Target, a DUF2769 domain-containing protein from Euryarchaeota: MDVFNTFVRDLKKLPAEERDKIIEEKKTKCICPTCPSYNKCAIVEREKLFCMIGQSFLCISFEEGCKCEDCPIAKEYGLEYKYFCTRGDEKGQRYLNSVWGSTLE

Starting antibody Fv: VH: QVQLVQSGAEVKKPGASVKVSCKASGYTFTDSNMHWVRQAPGQGLEWMGRIRPDNGETKYAPRLQDRVTMTRDTSTSTVYMELSSLRSEDTAVYYCARFTYYDAEDYWGQGTTVTVSS VL: DVVMTQSPLSLPVTLGQPASISCKSSQSPFFLSSYYGFHWFQQRPGQSPRRLIYKMYKRDSGVPDRFSGSGSGTDFTLKISRVEAEDVGVYYCMQFLHKLLTFGQGTRLEIK

This is the structural model for those sequences.
């Protein structure tokens, strides 16, 4: 089991408050605000860490460049995908590519 | 102080259209999405859709997408919801609302009653 | 489409007693997006709705600590530890998922 899958498994076992605290700490290292695809809506709505939280709910619809390959979080957890803000989190993208080949939802 | 002030009540006949306005103040209008939610008498809340005021991008509930149109006017900080081909089951209170899913505050308009009767 | 199913739809409660409202999402379990997009709303008679809980567990400003939210997978719960007269109203779950919002059908809480 790789670093990302281990992190997700362990995170799912935690109480919601402890899980949220860990995620808020990861947000402090998140470089999504420097990304060309990031916008003012996302600043105000505080959307970031899309690689773990999932695609932008409200703000980001267009792929205008991606810095995820340079992200410390992506390197630390061995993330394989990009454009999480429009395409969904790492777990979701792994699932779609490995099992179904298309979106389930 | 954030405020969402909606237009007044409407009485319409079946087959007509209605356009409800929602004027926002107390925040930068183009920064946040605006949602529309309706509630038929004695019934639950139904999300109709949302609009991004900065670029006008919309997403509508699938059940309503053929009849609903949302627009905005950035010069007046106002969003509009238009529902066409009205039916009696469209009788409801219509709310505009600003949601955040990570912050401790939400804001709702006062509601606009739309009555569809023959 | 996501379907949110609440139970019970009607909840008569004695003052001072606990109350529990269940909400089940039709979506398969996901990582954080299912939880971060999950909210509880209260609508008192004659008023606009207001949010009680966001991120599944966090209380909005001014919400009493007798309200708590929890969830696992697709199953979510709102609890009121001691029901007060001011708690009368209808409670809705709601989930943001895949750019759509869906409300549950509502649970009417009444004092018996």

The site combined a charged helical face (target Arg19, Asp20, Glu24 and Lys27), a nonpolar patch (target Ile23, Met52, Ile53, Phe57 and Leu58) and another charged stretch from target Lys40 to Glu47. In the starting design, CDR-L1 and CDR-L2 covered the helical face and part of the patch, CDR-L3 met target Phe57, and the heavy-chain loops lay over the other charged stretch and the loop around target Cys59. Residues are numbered sequentially along each chain.

All structures and outcomes were computed: statements about binding reflect the quality of a predicted interface, untested by experiment. Each trial edited the best design so far, called the incumbent, and was compared with it.

## Trial 1

Light-chain Phe30→Tyr sharply lowered predicted affinity. This CDR-L1 phenylalanine had made no stable contact with the target, and the variant could not be placed reliably. The contacts did not explain why an added hydroxyl cost so much, and the edit was dropped.

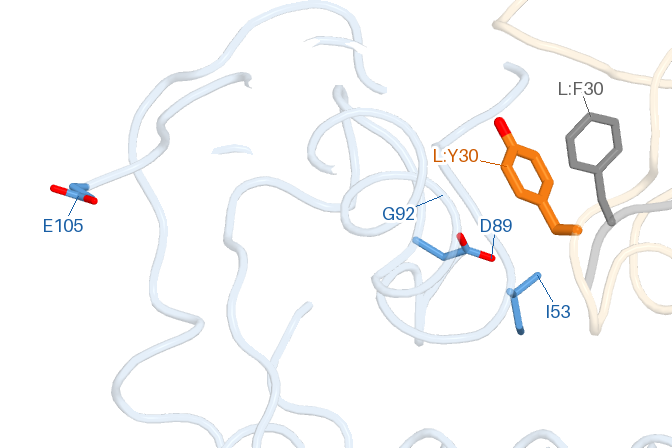
Light-chain Phe30→Tyr, with the old side chain in gray, the new one in orange, and target residues including Ile53, Asp89 and Gly92 in blue. The close-ups each come from a single predicted structure, whose polar contacts are dashed; the text goes by what most predictions agree on, which may be fewer bonds.

## Trial 2

With heavy-chain Ser32→Leu + Glu57→Asn and light-chain Phe31→Tyr + Leu32→Tyr, predicted affinity fell steeply, and the set was discarded. Light-chain Phe31 had rested against target Leu11 and Lys12, and light-chain Leu32 against target Ile23, Met52 and Ile53. Heavy-chain Glu57 had hydrogen-bonded to target Ser61, while heavy-chain Ser32 was peripheral. Larger, more polar side chains may have disturbed the CDR-L1 packing, but no dependable pose emerged and no edit was isolated.

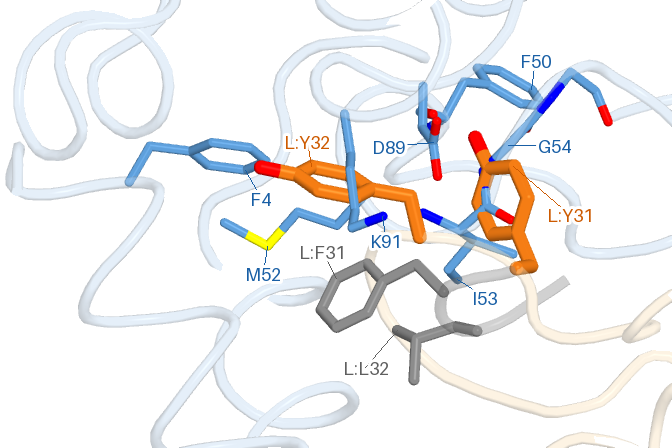
Light-chain Phe31→Tyr + Leu32→Tyr, overlaid on the incumbent's pose, with target Met52, Ile53 and Gln55.

## Trial 3

Heavy-chain Arg52→Ser left predicted affinity about the same and was not kept. The CDR-H2 arginine had hydrogen-bonded to the backbone of target Cys59, whereas the short serine made no lasting contact. That bond therefore appeared dispensable.

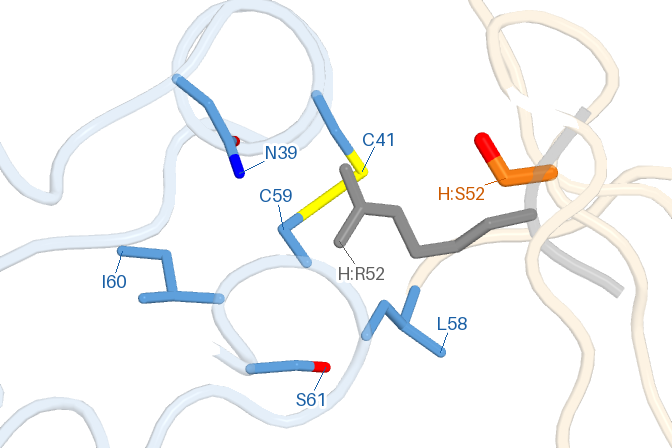
Heavy-chain Arg52→Ser beside target Cys41, Leu58 and Cys59.

## Trial 4

Predicted affinity held level after heavy-chain Tyr101→Thr + light-chain Tyr36→Arg. The threonine retained contact with target Phe57 but not Glu47. The arginine replaced a hydrogen bond to target Asp20 with salt bridges to Asp20 and Glu24, while approaching the like-charged target Lys27. Light-chain Lys55 lost its bridges to those same carboxylates, suggesting that charge pairs were merely exchanged. Heavy-chain Asp103 also lost its bridge to target Arg46. The incumbent stayed.

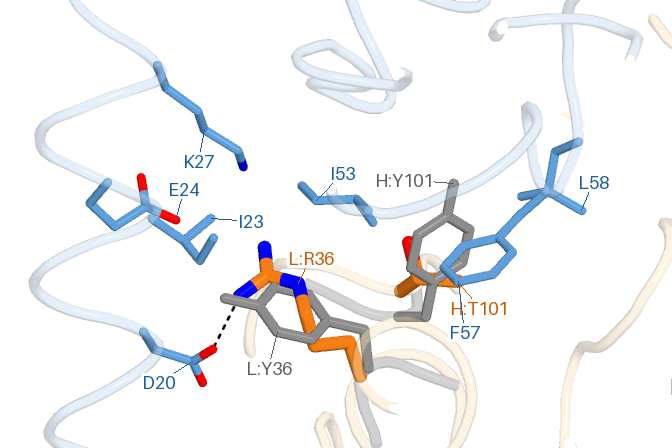
Light-chain Tyr36→Arg + heavy-chain Tyr101→Thr with target Asp20, Glu24, Lys27 and Phe57.

## Trial 5

Light-chain Phe96→Ala caused a large fall in predicted affinity and was rejected. The CDR-L3 ring had lain against target Phe57, and without it the binding mode became uncertain. A methyl group cannot fill the space of a ring, so aromatic bulk here probably supported the interface, the surrounding loops, or both.

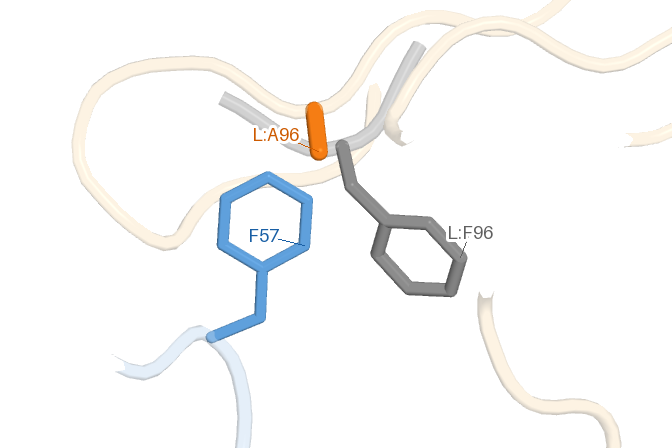
Light-chain Phe96→Ala, overlaid on the incumbent's pose, with target Phe57.

## Trial 6

Heavy-chain Thr100→Ser + Tyr101→Glu + Tyr102→His and light-chain Lys99→Gly produced no clear change in predicted affinity. The pose shifted, with each new CDR-H3 residue hydrogen-bonding to target Glu45 and the glycine backbone bonding to target Gln55. Salt bridges from heavy-chain Asp103 and light-chain Lys55 disappeared, however. Gains and losses seemed to cancel, and the edits were not retained.

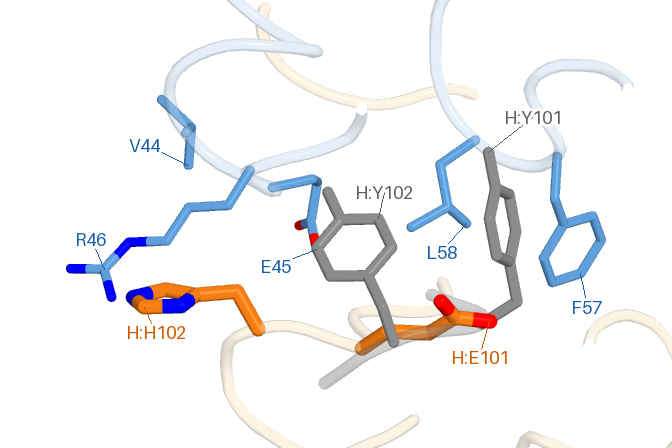
Heavy-chain Tyr101→Glu + Tyr102→His with target Glu45, Arg46 and Leu58, the incumbent overlaid on the new pose.

## Trial 7

Predicted affinity fell with light-chain Tyr36→Met + Lys55→His + Lys58→His + His98→Asn. Light-chain Tyr36 had hydrogen-bonded to target Asp20, and light-chain Lys55 had paired with target Asp20 and Glu24; the other positions only grazed the target. Methionine lacks a hydroxyl and histidine is mostly neutral, so poorer pairing with these acids was plausible, although no reliable pose confirmed it. The set was dropped.

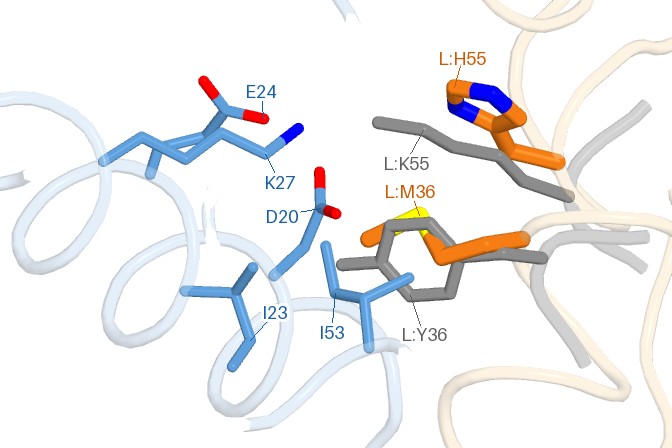
Light-chain Tyr36→Met + Lys55→His near target Asp20, Ile23 and Glu24.

## Trial 8

Heavy-chain Phe99→Leu + light-chain Tyr36→Arg lowered predicted affinity, leaving the incumbent in place. The phenylalanine had only brushed target Glu45 and Leu58, while the tyrosine had engaged target Asp20, Ile23 and Ile53. The variant had no well-defined placement. Because the same arginine was tolerated in trial 4, the phenylalanine may have helped shape CDR-H3, but neither edit was tested alone.

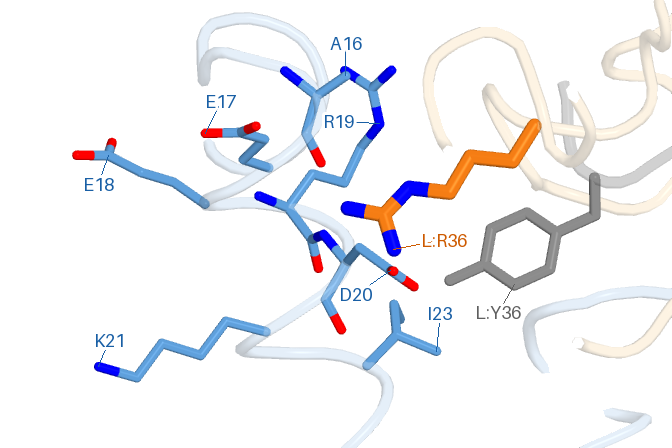
Light-chain Tyr36→Arg, overlaid on the incumbent's pose, with target Arg19, Asp20 and Ile23.

## Trial 9

After light-chain Tyr35→Gln + Tyr36→Lys, predicted affinity fell far below the incumbent's. Light-chain Tyr35 had scarcely reached target Arg19, whereas its neighbour combined a hydrogen bond with packing against target Ile23 and Ile53. Losing that better-engaged ring may have mattered, but the modelled complex was too uncertain to say. Both edits were discarded.

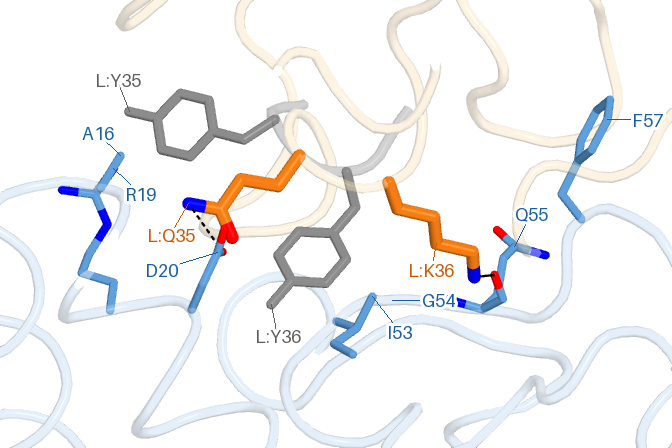
Light-chain Tyr35→Gln + Tyr36→Lys with target Arg19, Asp20 and Ile53.

## Trial 10

Light-chain Tyr35→Glu raised predicted affinity. A glancing contact with target Arg19 became a salt bridge, suggesting that a carboxylate made better use of the nearby positive charge than the ring had. This variant became the incumbent.

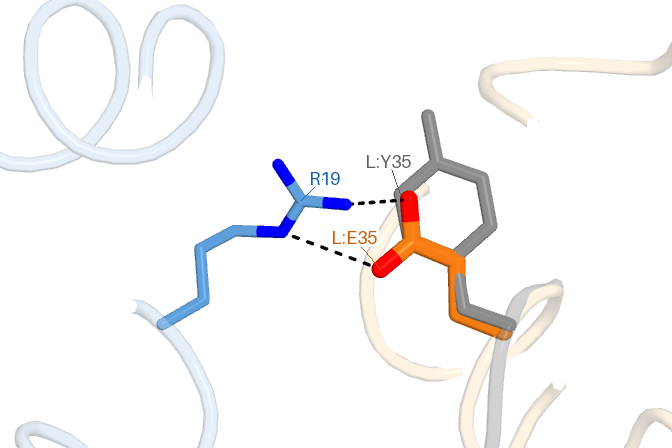
Light-chain Tyr35→Glu beside target Arg19.

## Trial 11

With heavy-chain Arg52→Gln + Thr100→Ser + Asp103→Thr and light-chain Phe96→Tyr, predicted affinity rose. The glutamine stayed against target Cys41 but gave up the bond to target Cys59. The serine drew back from target Glu45, the new threonine settled against target Arg46, and the tyrosine preserved ring contacts with target Phe57 and Leu58.

Nearby, heavy-chain Tyr101 gained packing and a backbone hydrogen bond with target Glu45, while heavy-chain Tyr102 traded target Glu45 for Phe57. A better-seated CDR-H3 may have accounted for the gain, though no single edit could be credited. All were carried forward.

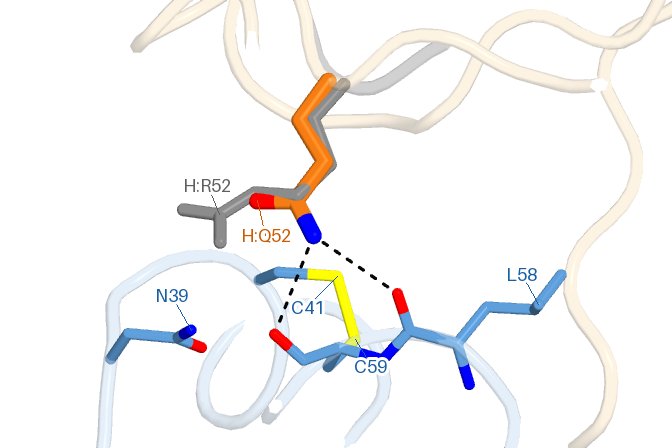
Heavy-chain Arg52→Gln with target Cys41, Leu58 and Cys59.

## Trial 12

Heavy-chain Gln52→Tyr made little difference to predicted affinity. The tyrosine kept contact with target Cys41, hydrogen-bonded to its backbone and reached target Val44. Light-chain Phe30 also gained contacts, but heavy-chain Tyr101 lost its backbone bond to target Glu45. The added contacts brought no evident net benefit, and the glutamine stayed.

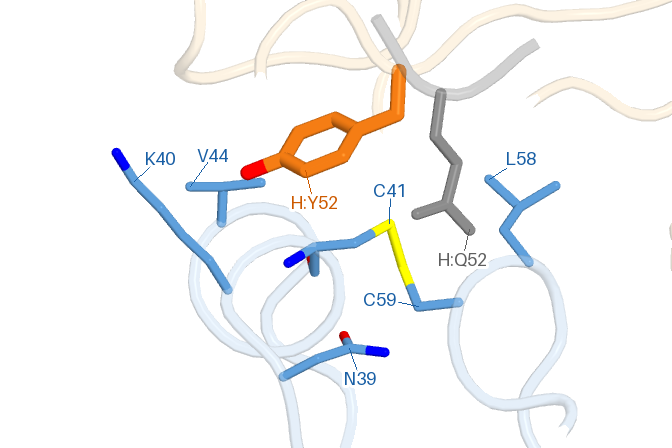
Heavy-chain Gln52→Tyr near target Lys40, Cys41 and Val44.

## Trial 13

Light-chain Phe30→Gln sent predicted affinity sharply down and was rejected. In the incumbent, the ring lay against target Gly92; with glutamine, no trustworthy pose was found. Glycine leaves a helix surface open to a flat ring, which a flexible polar side chain may have covered poorly.

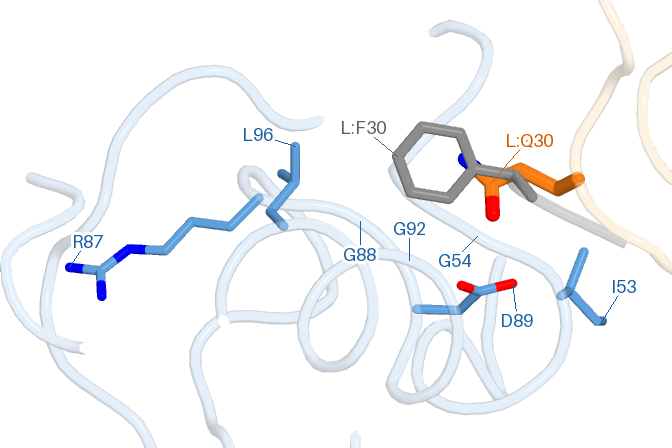
Light-chain Phe30→Gln with target Asp89, Gly92 and Leu96.

## Trial 14

Predicted affinity fell on making light-chain Tyr57→Arg. The CDR-L2 tyrosine had covered target Ala16 and Glu17 and hydrogen-bonded to target Asp20. Arginine formed a salt bridge with that aspartate, but lost target Glu17 and sat near the positive target Arg19. Light-chain Tyr36 also lost its bond to target Asp20. Repulsion and lost contacts probably outweighed the new pairing, and the tyrosine was retained.

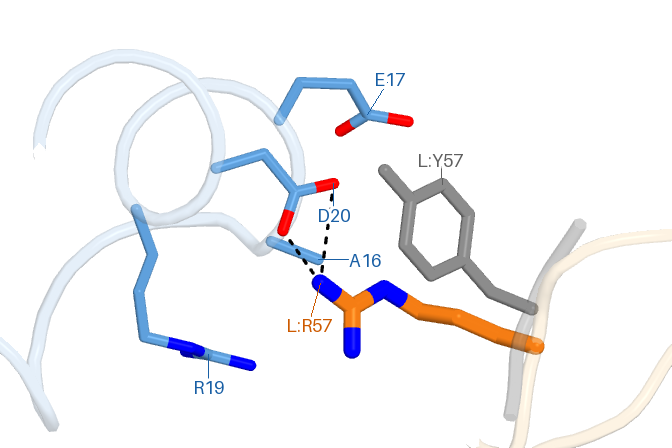
Light-chain Tyr57→Arg with target Ala16, Glu17, Arg19 and Asp20.

## Trial 15

Light-chain Leu32→Tyr + Tyr36→Met led to a steep fall in predicted affinity. Both positions kept their nonpolar partners, and the hydrogen bond to target Asp20 passed from light-chain position 36 to 32. CDR-H3 contacts also rearranged, with heavy-chain Tyr101 releasing target Glu45. These exchanges did not readily explain so large a loss, though tyrosine may have fitted the leucine's space poorly. Neither edit was kept.

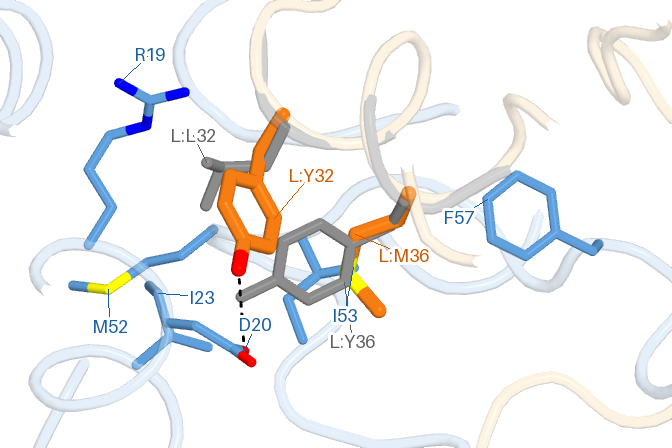
Light-chain Leu32→Tyr + Tyr36→Met with target Asp20, Ile23, Ile53 and Phe57.

## Trial 16

Heavy-chain Ser100→Glu + Tyr101→Arg and light-chain Tyr36→Ile + Gly37→Ile greatly reduced predicted affinity and were discarded. The edits removed tyrosines that had flanked target Phe57, introduced an acid near target Glu45, and added bulk where glycine had skimmed target Phe57. Any of these could have contributed, and the variant could not be positioned with confidence.

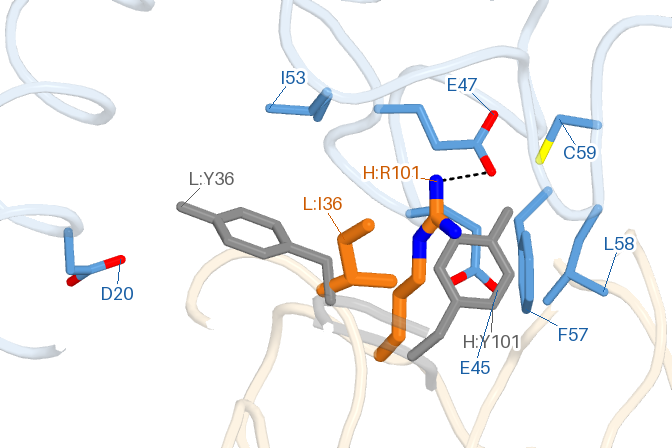
Heavy-chain Tyr101→Arg + light-chain Tyr36→Ile with target Asp20, Glu45, Glu47 and Phe57.

## Trial 17

Heavy-chain Gln52→Phe + Tyr102→Asp brought a rise in predicted affinity. The phenylalanine extended packing from target Cys41 to Lys40 and Val44. The aspartate gave up ring contacts with target Glu47 and Phe57 but formed salt bridges to target Lys27 and Arg46, despite the nearby target Glu24. Light-chain Lys58 also paired with target Asp20. Since a similar ring had been neutral in trial 12, the aspartate's bridges were a plausible contributor, but the edits were not separated. Both entered the incumbent.

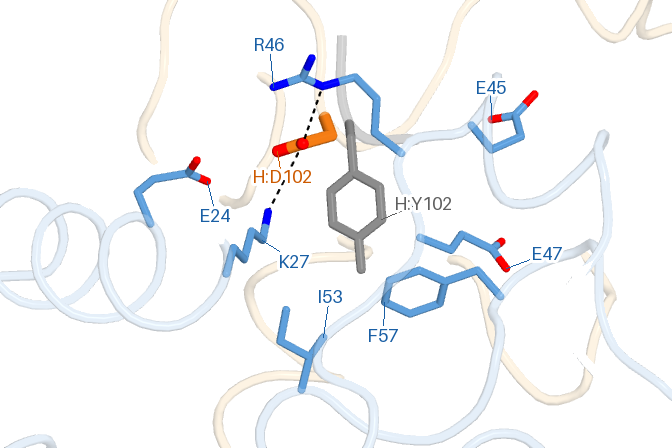
Heavy-chain Tyr102→Asp with target Glu24, Lys27 and Arg46.

## Trial 18

Following heavy-chain Asp54→Phe + light-chain Phe30→Tyr, predicted affinity was essentially unchanged, and the incumbent stood. The new phenylalanine still touched target Lys40, without the salt bridge, and the tyrosine kept target Gly92 but lost Tyr95. The same light-chain edit had been very costly in trial 1, so its effect apparently depended on the surrounding sequence.

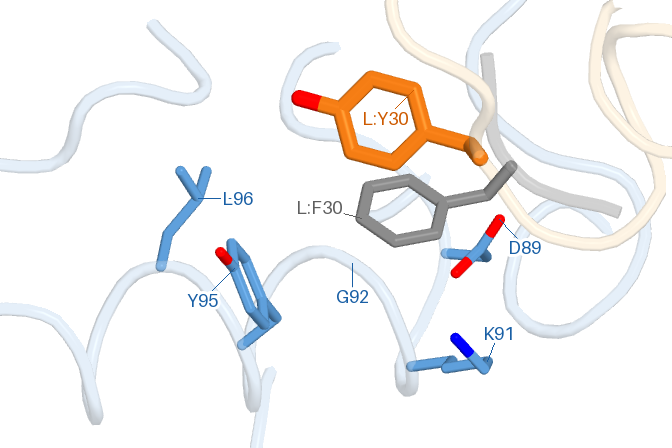
Light-chain Phe30→Tyr with target Asp89, Gly92 and Tyr95.

## Final design and interface preferences

The best design overall came from trial 17: VH: QVQLVQSGAEVKKPGASVKVSCKASGYTFTDSNMHWVRQAPGQGLEWMGRIFPDNGETKYAPRLQDRVTMTRDTSTSTVYMELSSLRSEDTAVYYCARFSYDTAEDYWGQGTTVTVSS VL: DVVMTQSPLSLPVTLGQPASISCKSSQSPFFLSSEYGFHWFQQRPGQSPRRLIYKMYKRDSGVPDRFSGSGSGTDFTLKISRVEAEDVGVYYCMQYLHKLLTFGQGTRLEIK

It carried heavy-chain Arg52→Phe + Thr100→Ser + Tyr102→Asp + Asp103→Thr and light-chain Tyr35→Glu + Phe96→Tyr. Its predicted affinity was far above that of the starting design, and its interface was modelled with confidence.

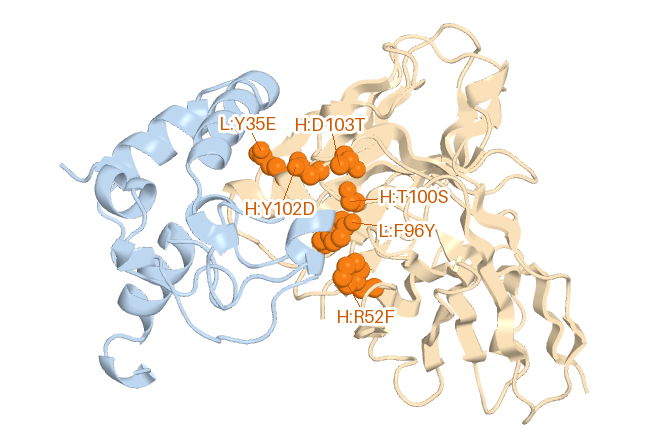
The final complex, with the target in pale blue, the binder in pale orange, and side chains that differ from the start as orange spheres.

The predictions favored a nonpolar centre: light-chain Leu32 and Tyr36 against target Ile23 and Ile53, and phenylalanine or tyrosine at light-chain position 96 against target Phe57. At the edges, they favored phenylalanine at light-chain position 30 and tyrosine at light-chain position 57. Heavy-chain position 52 was permissive, ending as a phenylalanine over target Lys40, Cys41 and Val44.

Around that centre, they favored acids facing the target's basic residues. The clearest case was light-chain Glu35 opposite target Arg19; heavy-chain Asp102 between target Lys27 and Arg46 was supported only as part of a pair. Target Asp20 was already well served by light-chain tyrosines and lysines, and further positive charge nearby never raised predicted affinity.

The predictions disfavored alanine at light-chain position 96, glutamine at 30 and arginine at 57. With less certainty, because those edits came in combinations, they also argued against replacing light-chain Leu32 or Tyr36.